User: The target is a phasin family protein from a Gammaproteobacteria bacterium.

Target sequence: MNTMERQAALGREWFELNTGTLRRLAELQTEGVQKVFETNRTFAEKLPEVKDITSFMELQREYGEAMWNGFTEGMKANGEVLKEAVESAGELLRGAFATEEPKAPETTKKSAKPAAAKAAA

Starting minibinder sequence: SKVQEKLIKIYEEFEKKLKKIDESDPNAKDDIKKVKKEFFKSLKKLKKENDDDPFAAQFIKMLIEQYEFLFKYFLENN

The two are predicted to dock like this:
Amino acid sequence: MNTMERQAALGREWFELNTGTLRRLAELQTEGVQKVFETNRTFAEKLPEVKDITSFMELQREYGEAMWNGFTEGMKANGEVLKEAVESAGELLRGAFATEEPKAPETTKKSAKPAAAKAAA
Amino acid sequence: SKVQEKLIKIYEEFEKKLKKIDESDPNAKDDIKKVKKEFFKSLKKLKKENDDDPFAAQFIKMLIEQYEFLFKYFLENN
Repeated sequence: MNTMERQAALGREWFELNTGTLRRLAELQTEGVQKVFETNRTFAEKLPEVKDITSFMELQREYGEAMWNGFTEGMKANGEVLKEAVESAGELLRGAFATEEPKAPETTKKSAKPAAAKAAA
Repeated sequence: SKVQEKLIKIYEEFEKKLKKIDESDPNAKDDIKKVKKEFFKSLKKLKKENDDDPFAAQFIKMLIEQYEFLFKYFLENN
């Protein structure tokens, strides 16, 4: 596999990582919206039971707590996806660097490397 | 978090004011509306303080919208 093919493969892996990460984040947003709708449905079913200030206040408190818990769970899930993306990006960079070292003689290094590789070839 | 601490304080103040309202009082509905106005004013202020954090600002906006629905339902049916 030549240098252009390796760079193309690395570019595809980078593209797949970014698109996969964006897709997962979009899925988490959909799941979050679904949780909000489910919370709203559950609390709408309790609304006819609210007949006084005390029960209204308690329902609002329960609603706020349910919404906050869903929000923090969503933030945690998004953070985990982003953390995994950063770790995967780091693996791609380390792989590209390790592969490039044996084959990427630069101006001064490349002159020395072609002489050694020429002898080996 | 700082947003959570402020939300709790806003809700505790709301609860204290609602608990003082005697529902048999002819002025109870007007008093509930006054507490409602103060509650939403505090939430809108908190949202404005967090407009530089799009996640927090969107969460507070959504919370305001849902609480407006709950208040509307309660006042229309009681």

Reply: Every structure and every effect on binding described here is a computed prediction, not a measurement.

User: The first step makes two edits to the binder, L7→R and F74→L. What happens?

Reply: Predicted affinity falls, so the starting design remains the baseline. Binder L7, in helix 1, lies against target W68, while binder F74, in helix 3, nestles among target V50, D52, I53 and F56. The edits put a charge at one contact and shrink the other. The variant cannot be placed reliably, and this step alone cannot apportion the blame.

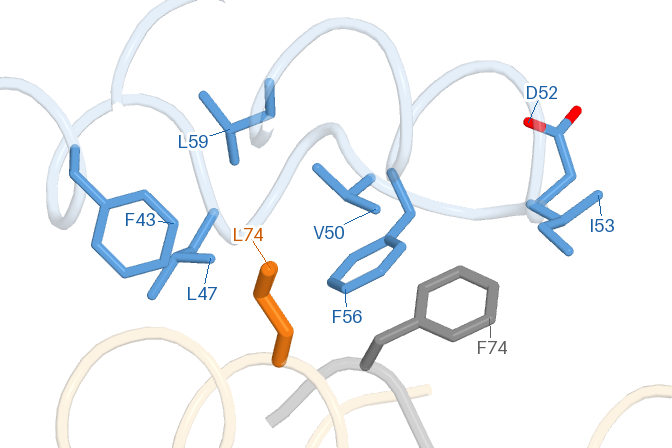
Binder edit F74→L, with the old side chain gray, the new one orange and target residues, including V50, I53 and F56, blue. Here and below, any dashes link polar atoms that lie close in one sampled model; a bond that most other predictions lack is treated as absent in the text.

User: What about I21→F with E23→R?

Reply: The pair comes out behind in the prediction and is dropped. Both sit in a binder loop: I21 touches target I53, and E23 hydrogen-bonds to that residue's backbone. E23 also lies near the like-charged target D52, so arginine might look attractive there. With no dependable structure for the variant, it is unclear whether the bulkier side chains crowd the loop or cost it the hydrogen bond.

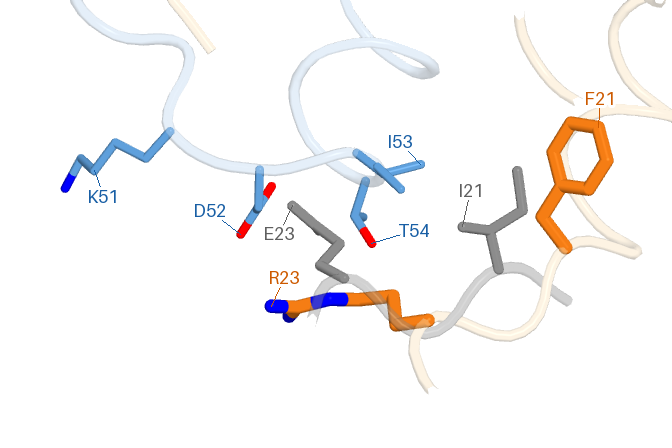
Binder edits I21→F and E23→R beside target K51, D52, I53 and T54.

User: And F74→L by itself?

Reply: The design is far less likely to bind, by the model, and F74 stays. No trustworthy pose emerges, but the loss belongs to this edit alone. Leucine is still hydrophobic, which suggests that the patch around target V50, I53 and F56 needs the reach or flat face of the ring.

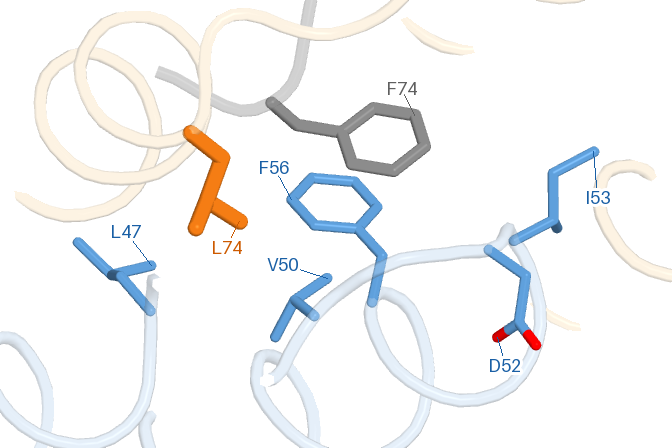
Binder edit F74→L, laid onto the earlier design's pose, with target L47, V50, D52, I53 and F56.

User: How does Q66→N fare?

Reply: Predicted affinity is essentially unchanged, and the baseline stands. Binder Q66, in helix 3, hydrogen-bonds to target N40 and rests on target Y63. The shorter amide keeps both contacts and adds a hydrogen bond to Y63, while binder Y73 reaches target P48. These additions bring no evident benefit.

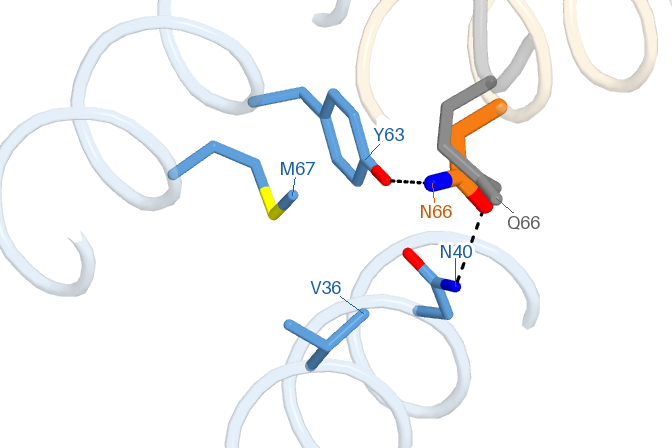
Binder edit Q66→N near target V36, N40, Y63 and M67.

User: What does Q66→G do?

Reply: Predicted affinity rises sharply, and this becomes the baseline. Glycine gives up the hydrogen bond to target N40 and only grazes target Y63. Elsewhere, binder F69, Y73 and N78 gain contacts with target A44, P48 and K51, respectively, although binder F55 leaves target F71. Glycine usually weakens a helix, but removing the side chain here plausibly lets helix 3 settle more snugly against the target.

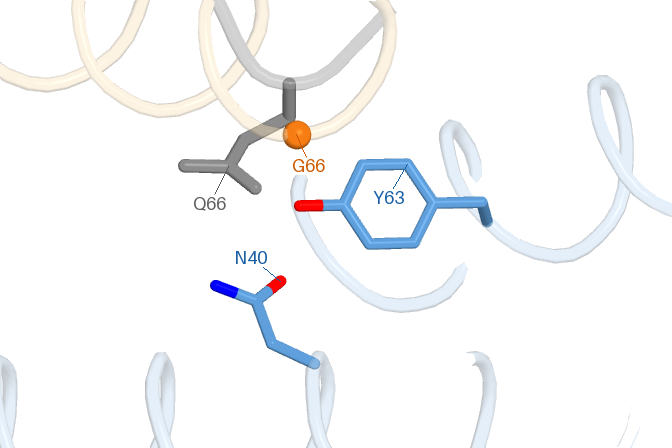
Binder edit Q66→G facing target N40 and Y63.

User: Suppose the binder then takes L63→W and F71→M.

Reply: Together they are predicted to destabilize the complex severely, and neither is kept. In the baseline's helix 3, L63 meets target Y63 and M67, and binder F71 meets target F56. Tryptophan may be too large, or methionine a poor substitute for a ring, but the variant's pose is too uncertain to tell.

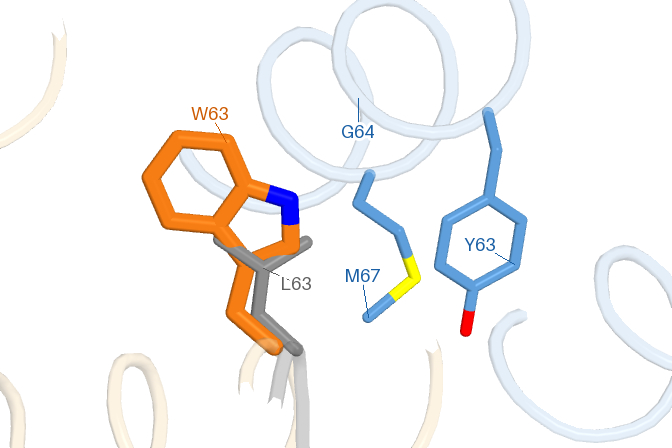
Binder edit L63→W with target Y63, G64 and M67.

User: How about L63→M with F74→R?

Reply: This variant comes out far behind in the prediction and is set aside. Its contacts cannot be read reliably. Arginine brings a charge to where binder F74 lay against target V50, D52 and F56, a largely nonpolar patch despite the aspartate. The earlier leucine result makes losing F74 a likely cause, though the edit at binder position 63 may contribute.

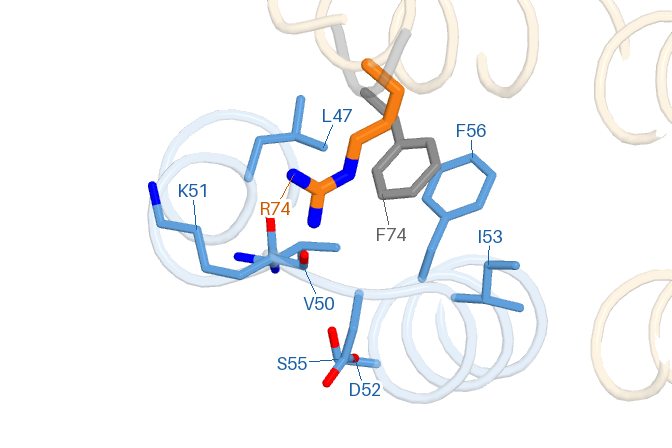
Binder edit F74→R, overlaid on the earlier design's pose, near target V50, D52, I53 and F56.

User: What follows from F71→I in the binder?

Reply: Predicted affinity falls, so the phenylalanine remains. Isoleucine still touches target F56 and also reaches target Q60, and binder L70 and F74 gain some packing. However, binder Y67 loses its hydrogen bonds to the backbone of target Q60 and G64. The branched side chain may shift how helix 3 sits, at its neighbour's expense.

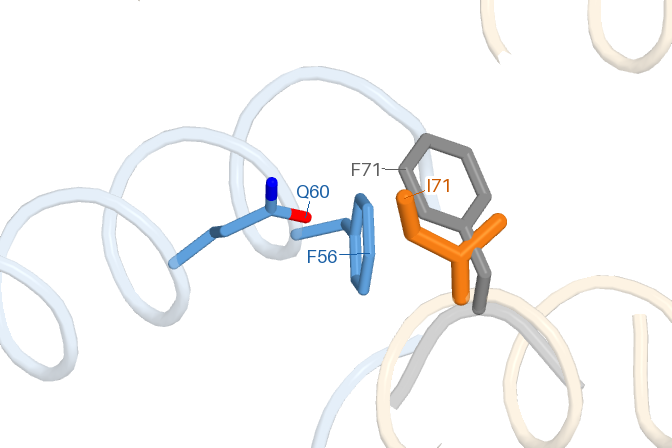
Binder edit F71→I against target F56 and Q60.

User: And G66→A?

Reply: By the model, the design is less likely to bind, and glycine is retained. The new methyl group presses on target Y63, but binder F69, L70 and Y73 lose their respective contacts with target A44, Y63 and P48. Although binder F74 picks up target I53, even this small side chain seems to prop part of the helix away.

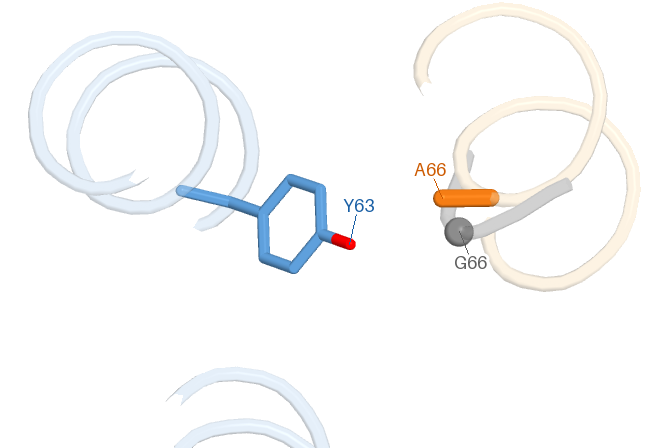
Binder edit G66→A next to target Y63.

User: What comes of Y67→H together with L70→G?

Reply: The pair is predicted to stabilize the complex, and both edits join the baseline. In helix 3, binder Y67 bonded to the backbone of target Q60 and G64; histidine concentrates on Q60, with hydrogen bonds involving both side chain and backbone. Binder L70 leaned on target L47, Q60 and Y63, whereas glycine just brushes target F43, L47, F56 and Q60. Binder Y11 also trades target Q60 for G64 and loses its bond to the backbone of target M57. Smaller residues may allow a closer fit, but neither edit can be credited separately.

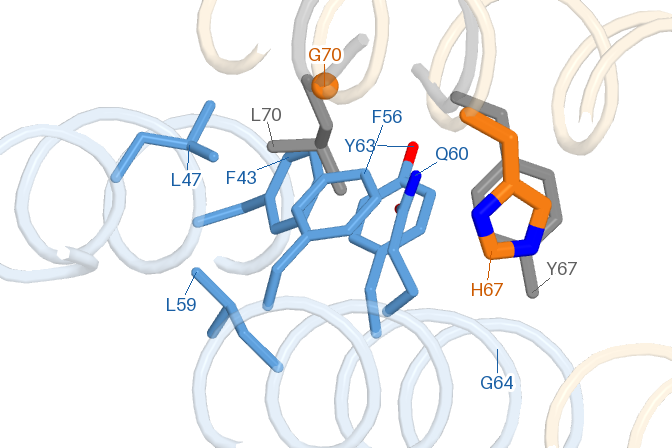
Binder edits Y67→H and L70→G among target F43, L47, F56, Q60 and Y63.

User: The next step pairs F59→M with M62→L. What is the result?

Reply: The prediction comes out about level, so neither is adopted. At binder position 59, methionine keeps target W68 and F71 but lets go of M67. At position 62, also in helix 3, leucine touches target M67 in place of V36. This looks like an even exchange of hydrophobic contacts.

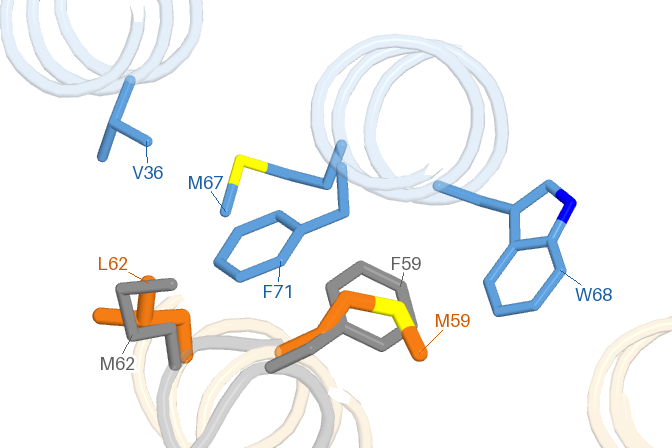
Binder edits F59→M and M62→L with target V36, M67, W68 and F71.

User: What about Y73→V?

Reply: Predicted affinity falls steeply, and tyrosine stays. Binder Y73, late in helix 3, covers target L47 and P48, while valine reaches only L47. Far away, binder L7 also loses target W68. The shorter side chain may change how the whole binder is seated, and new contacts from binder M62 and N78 do not appear to compensate.

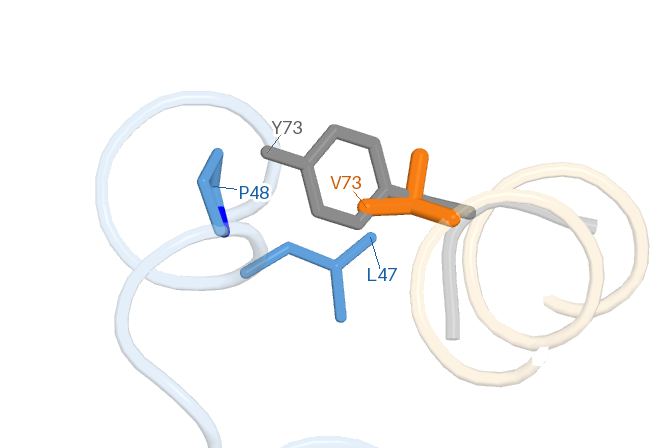
Binder edit Y73→V beside target L47 and P48.

User: And Q4→K?

Reply: Predicted affinity holds steady, and the baseline keeps Q4. Either side chain at this helix 1 position lies against target W68. Both have a stretch of methylene groups that can rest on a ring, and the added charge finds no partner in the model.

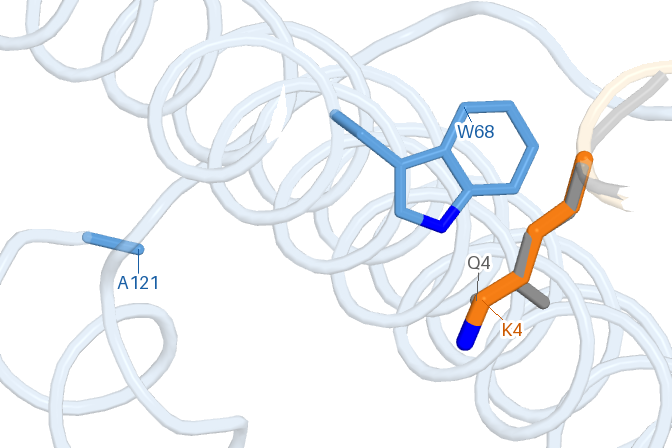
Binder edit Q4→K with target W68 and A121.

User: How does I21→L compare?

Reply: It roughly ties with the baseline in the prediction and is not taken up. This binder loop residue touches target I53 either way, so two hydrophobic side chains of equal size seem interchangeable here.

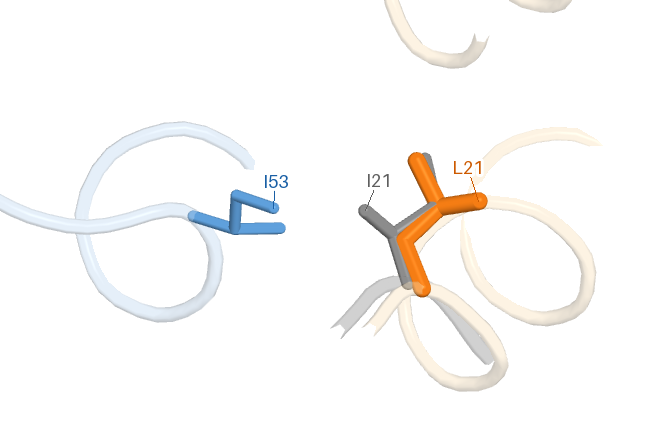
Binder edit I21→L next to target I53.

User: What happens with L7→E?

Reply: The design is about as likely to bind, by the model, and L7 stays. Glutamate still rests on target W68. Binder H67 gains target Y63 as binder L63 loses it, and binder F55 parts from target M75. Tolerance of a charge suggests that position 7 is partly exposed to solvent.

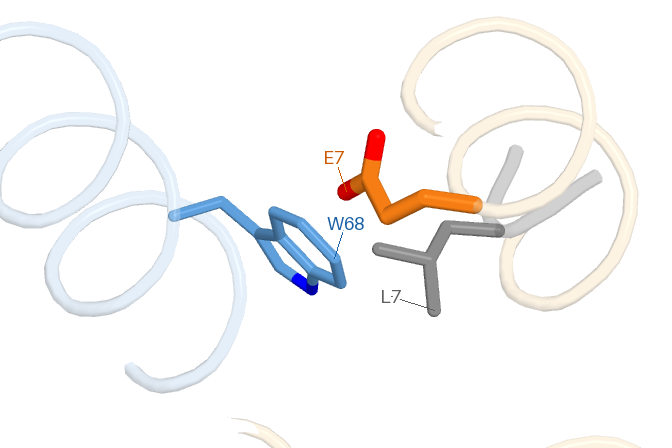
Binder edit L7→E against target W68.

User: And Y73→L?

Reply: It is predicted to destabilize the complex greatly and is discarded. Leucine keeps both target L47 and P48, and binder N78 gains target K51, so the contacts do not explain the loss. Taken with valine, the result suggests that something particular to tyrosine matters, perhaps its broad ring.

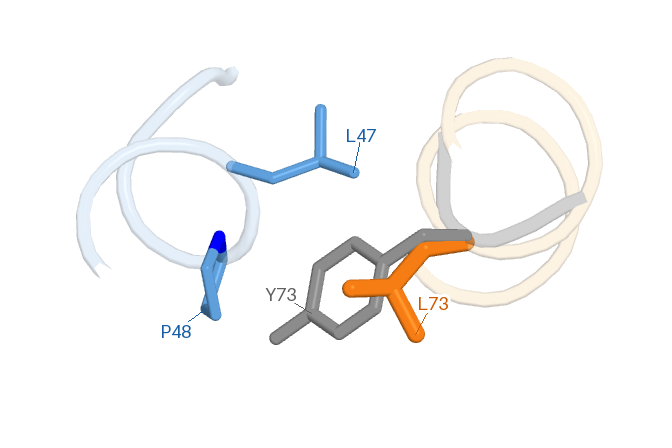
Binder edit Y73→L with target L47 and P48.

User: What does M62→N do?

Reply: It comes out ahead in the prediction and becomes the baseline. Binder M62 lay against target V36; asparagine only skims target V36, Y63 and M67, while binder H67 gains contact with Y63. Leucine here, in a paired edit, brought no clear change. A short polar residue may interfere less with the approach of helix 3, though the contacts offer only a hint.

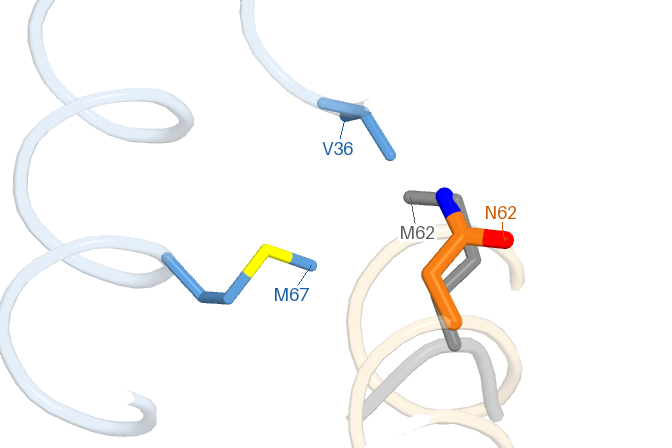
Binder edit M62→N near target V36 and M67.

User: How about V3→I?

Reply: Predicted affinity hardly moves, so valine remains. Near the start of binder helix 1, both residues touch target W68, and the extra carbon reaches nothing new.

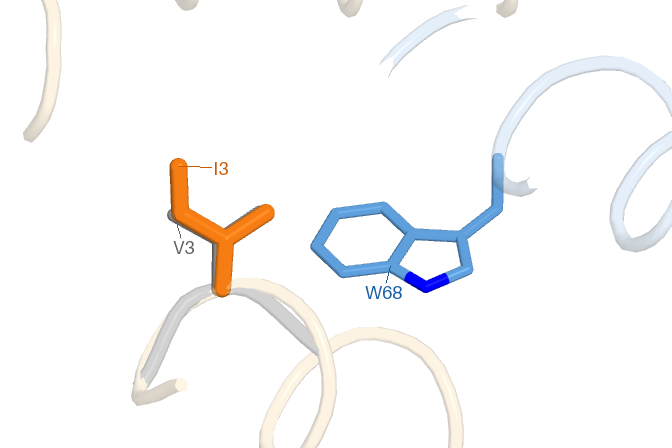
Binder edit V3→I beside target W68.

User: And G66→I?

Reply: The design is much less likely to bind, by the model, and the edit is rejected. Where glycine scarcely met target F43 and Y63, isoleucine presses on both and on N40. Binder F55 regains target F71, but binder H67 loses its backbone hydrogen bond with target Q60, and binder F69 leaves target A44. As with alanine, added local packing appears to wedge the helices apart.

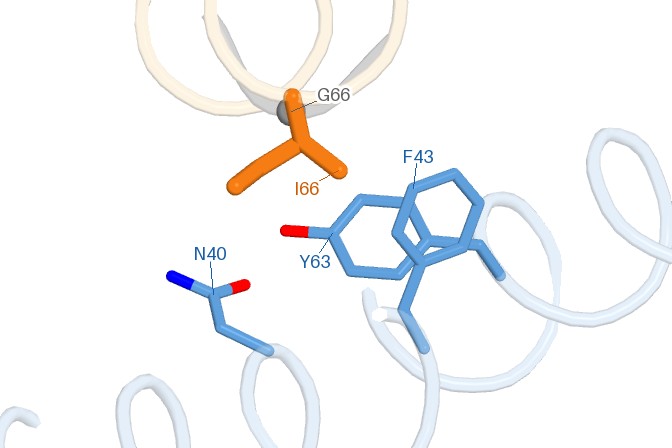
Binder edit G66→I among target N40, F43 and Y63.

User: Which design is best overall, and what does this target want from a binder?

Reply: The best carries M62→N, Q66→G, Y67→H and L70→G. It comes out far ahead of the start in the prediction, with a confidently modelled interface.

Final sequence: SKVQEKLIKIYEEFEKKLKKIDESDPNAKDDIKKVKKEFFKSLKKLKKENDDDPFAAQFIKNLIEGHEFGFKYFLENN

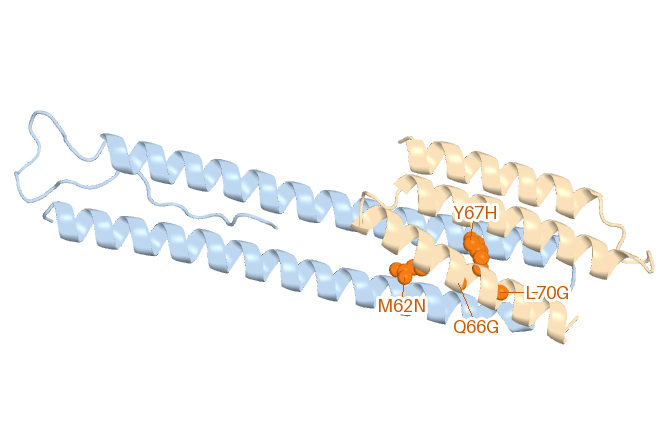
The whole final complex, with the target pale blue, the binder pale orange and the side chains that differ from the start as orange spheres.

The predictions favor a binder whose helix 3 is slim in the middle and aromatic toward its end. Binder Y73 covers target L47 and P48, and binder F74 fills the patch around target V50, I53 and F56; leucine is a poor replacement for either. Binder F71, against target F56, is also preferred to isoleucine.

Opposite target Y63, the predictions favor glycine at binder position 66, along with a short polar asparagine at 62. Histidine at 67, bonded to target Q60, and glycine at 70 are supported as a pair.

Around this core, binder E15 forms a salt bridge with target R61 and binder E23 bonds to the backbone of target I53, though neither is tested alone. Binder positions 3, 4 and 7 on target W68, and 21 on target I53, tolerate the single edits tried. What the predictions advise against is replacing the rings at binder 73 and 74, or adding bulk at 66, even when that bulk makes new contacts.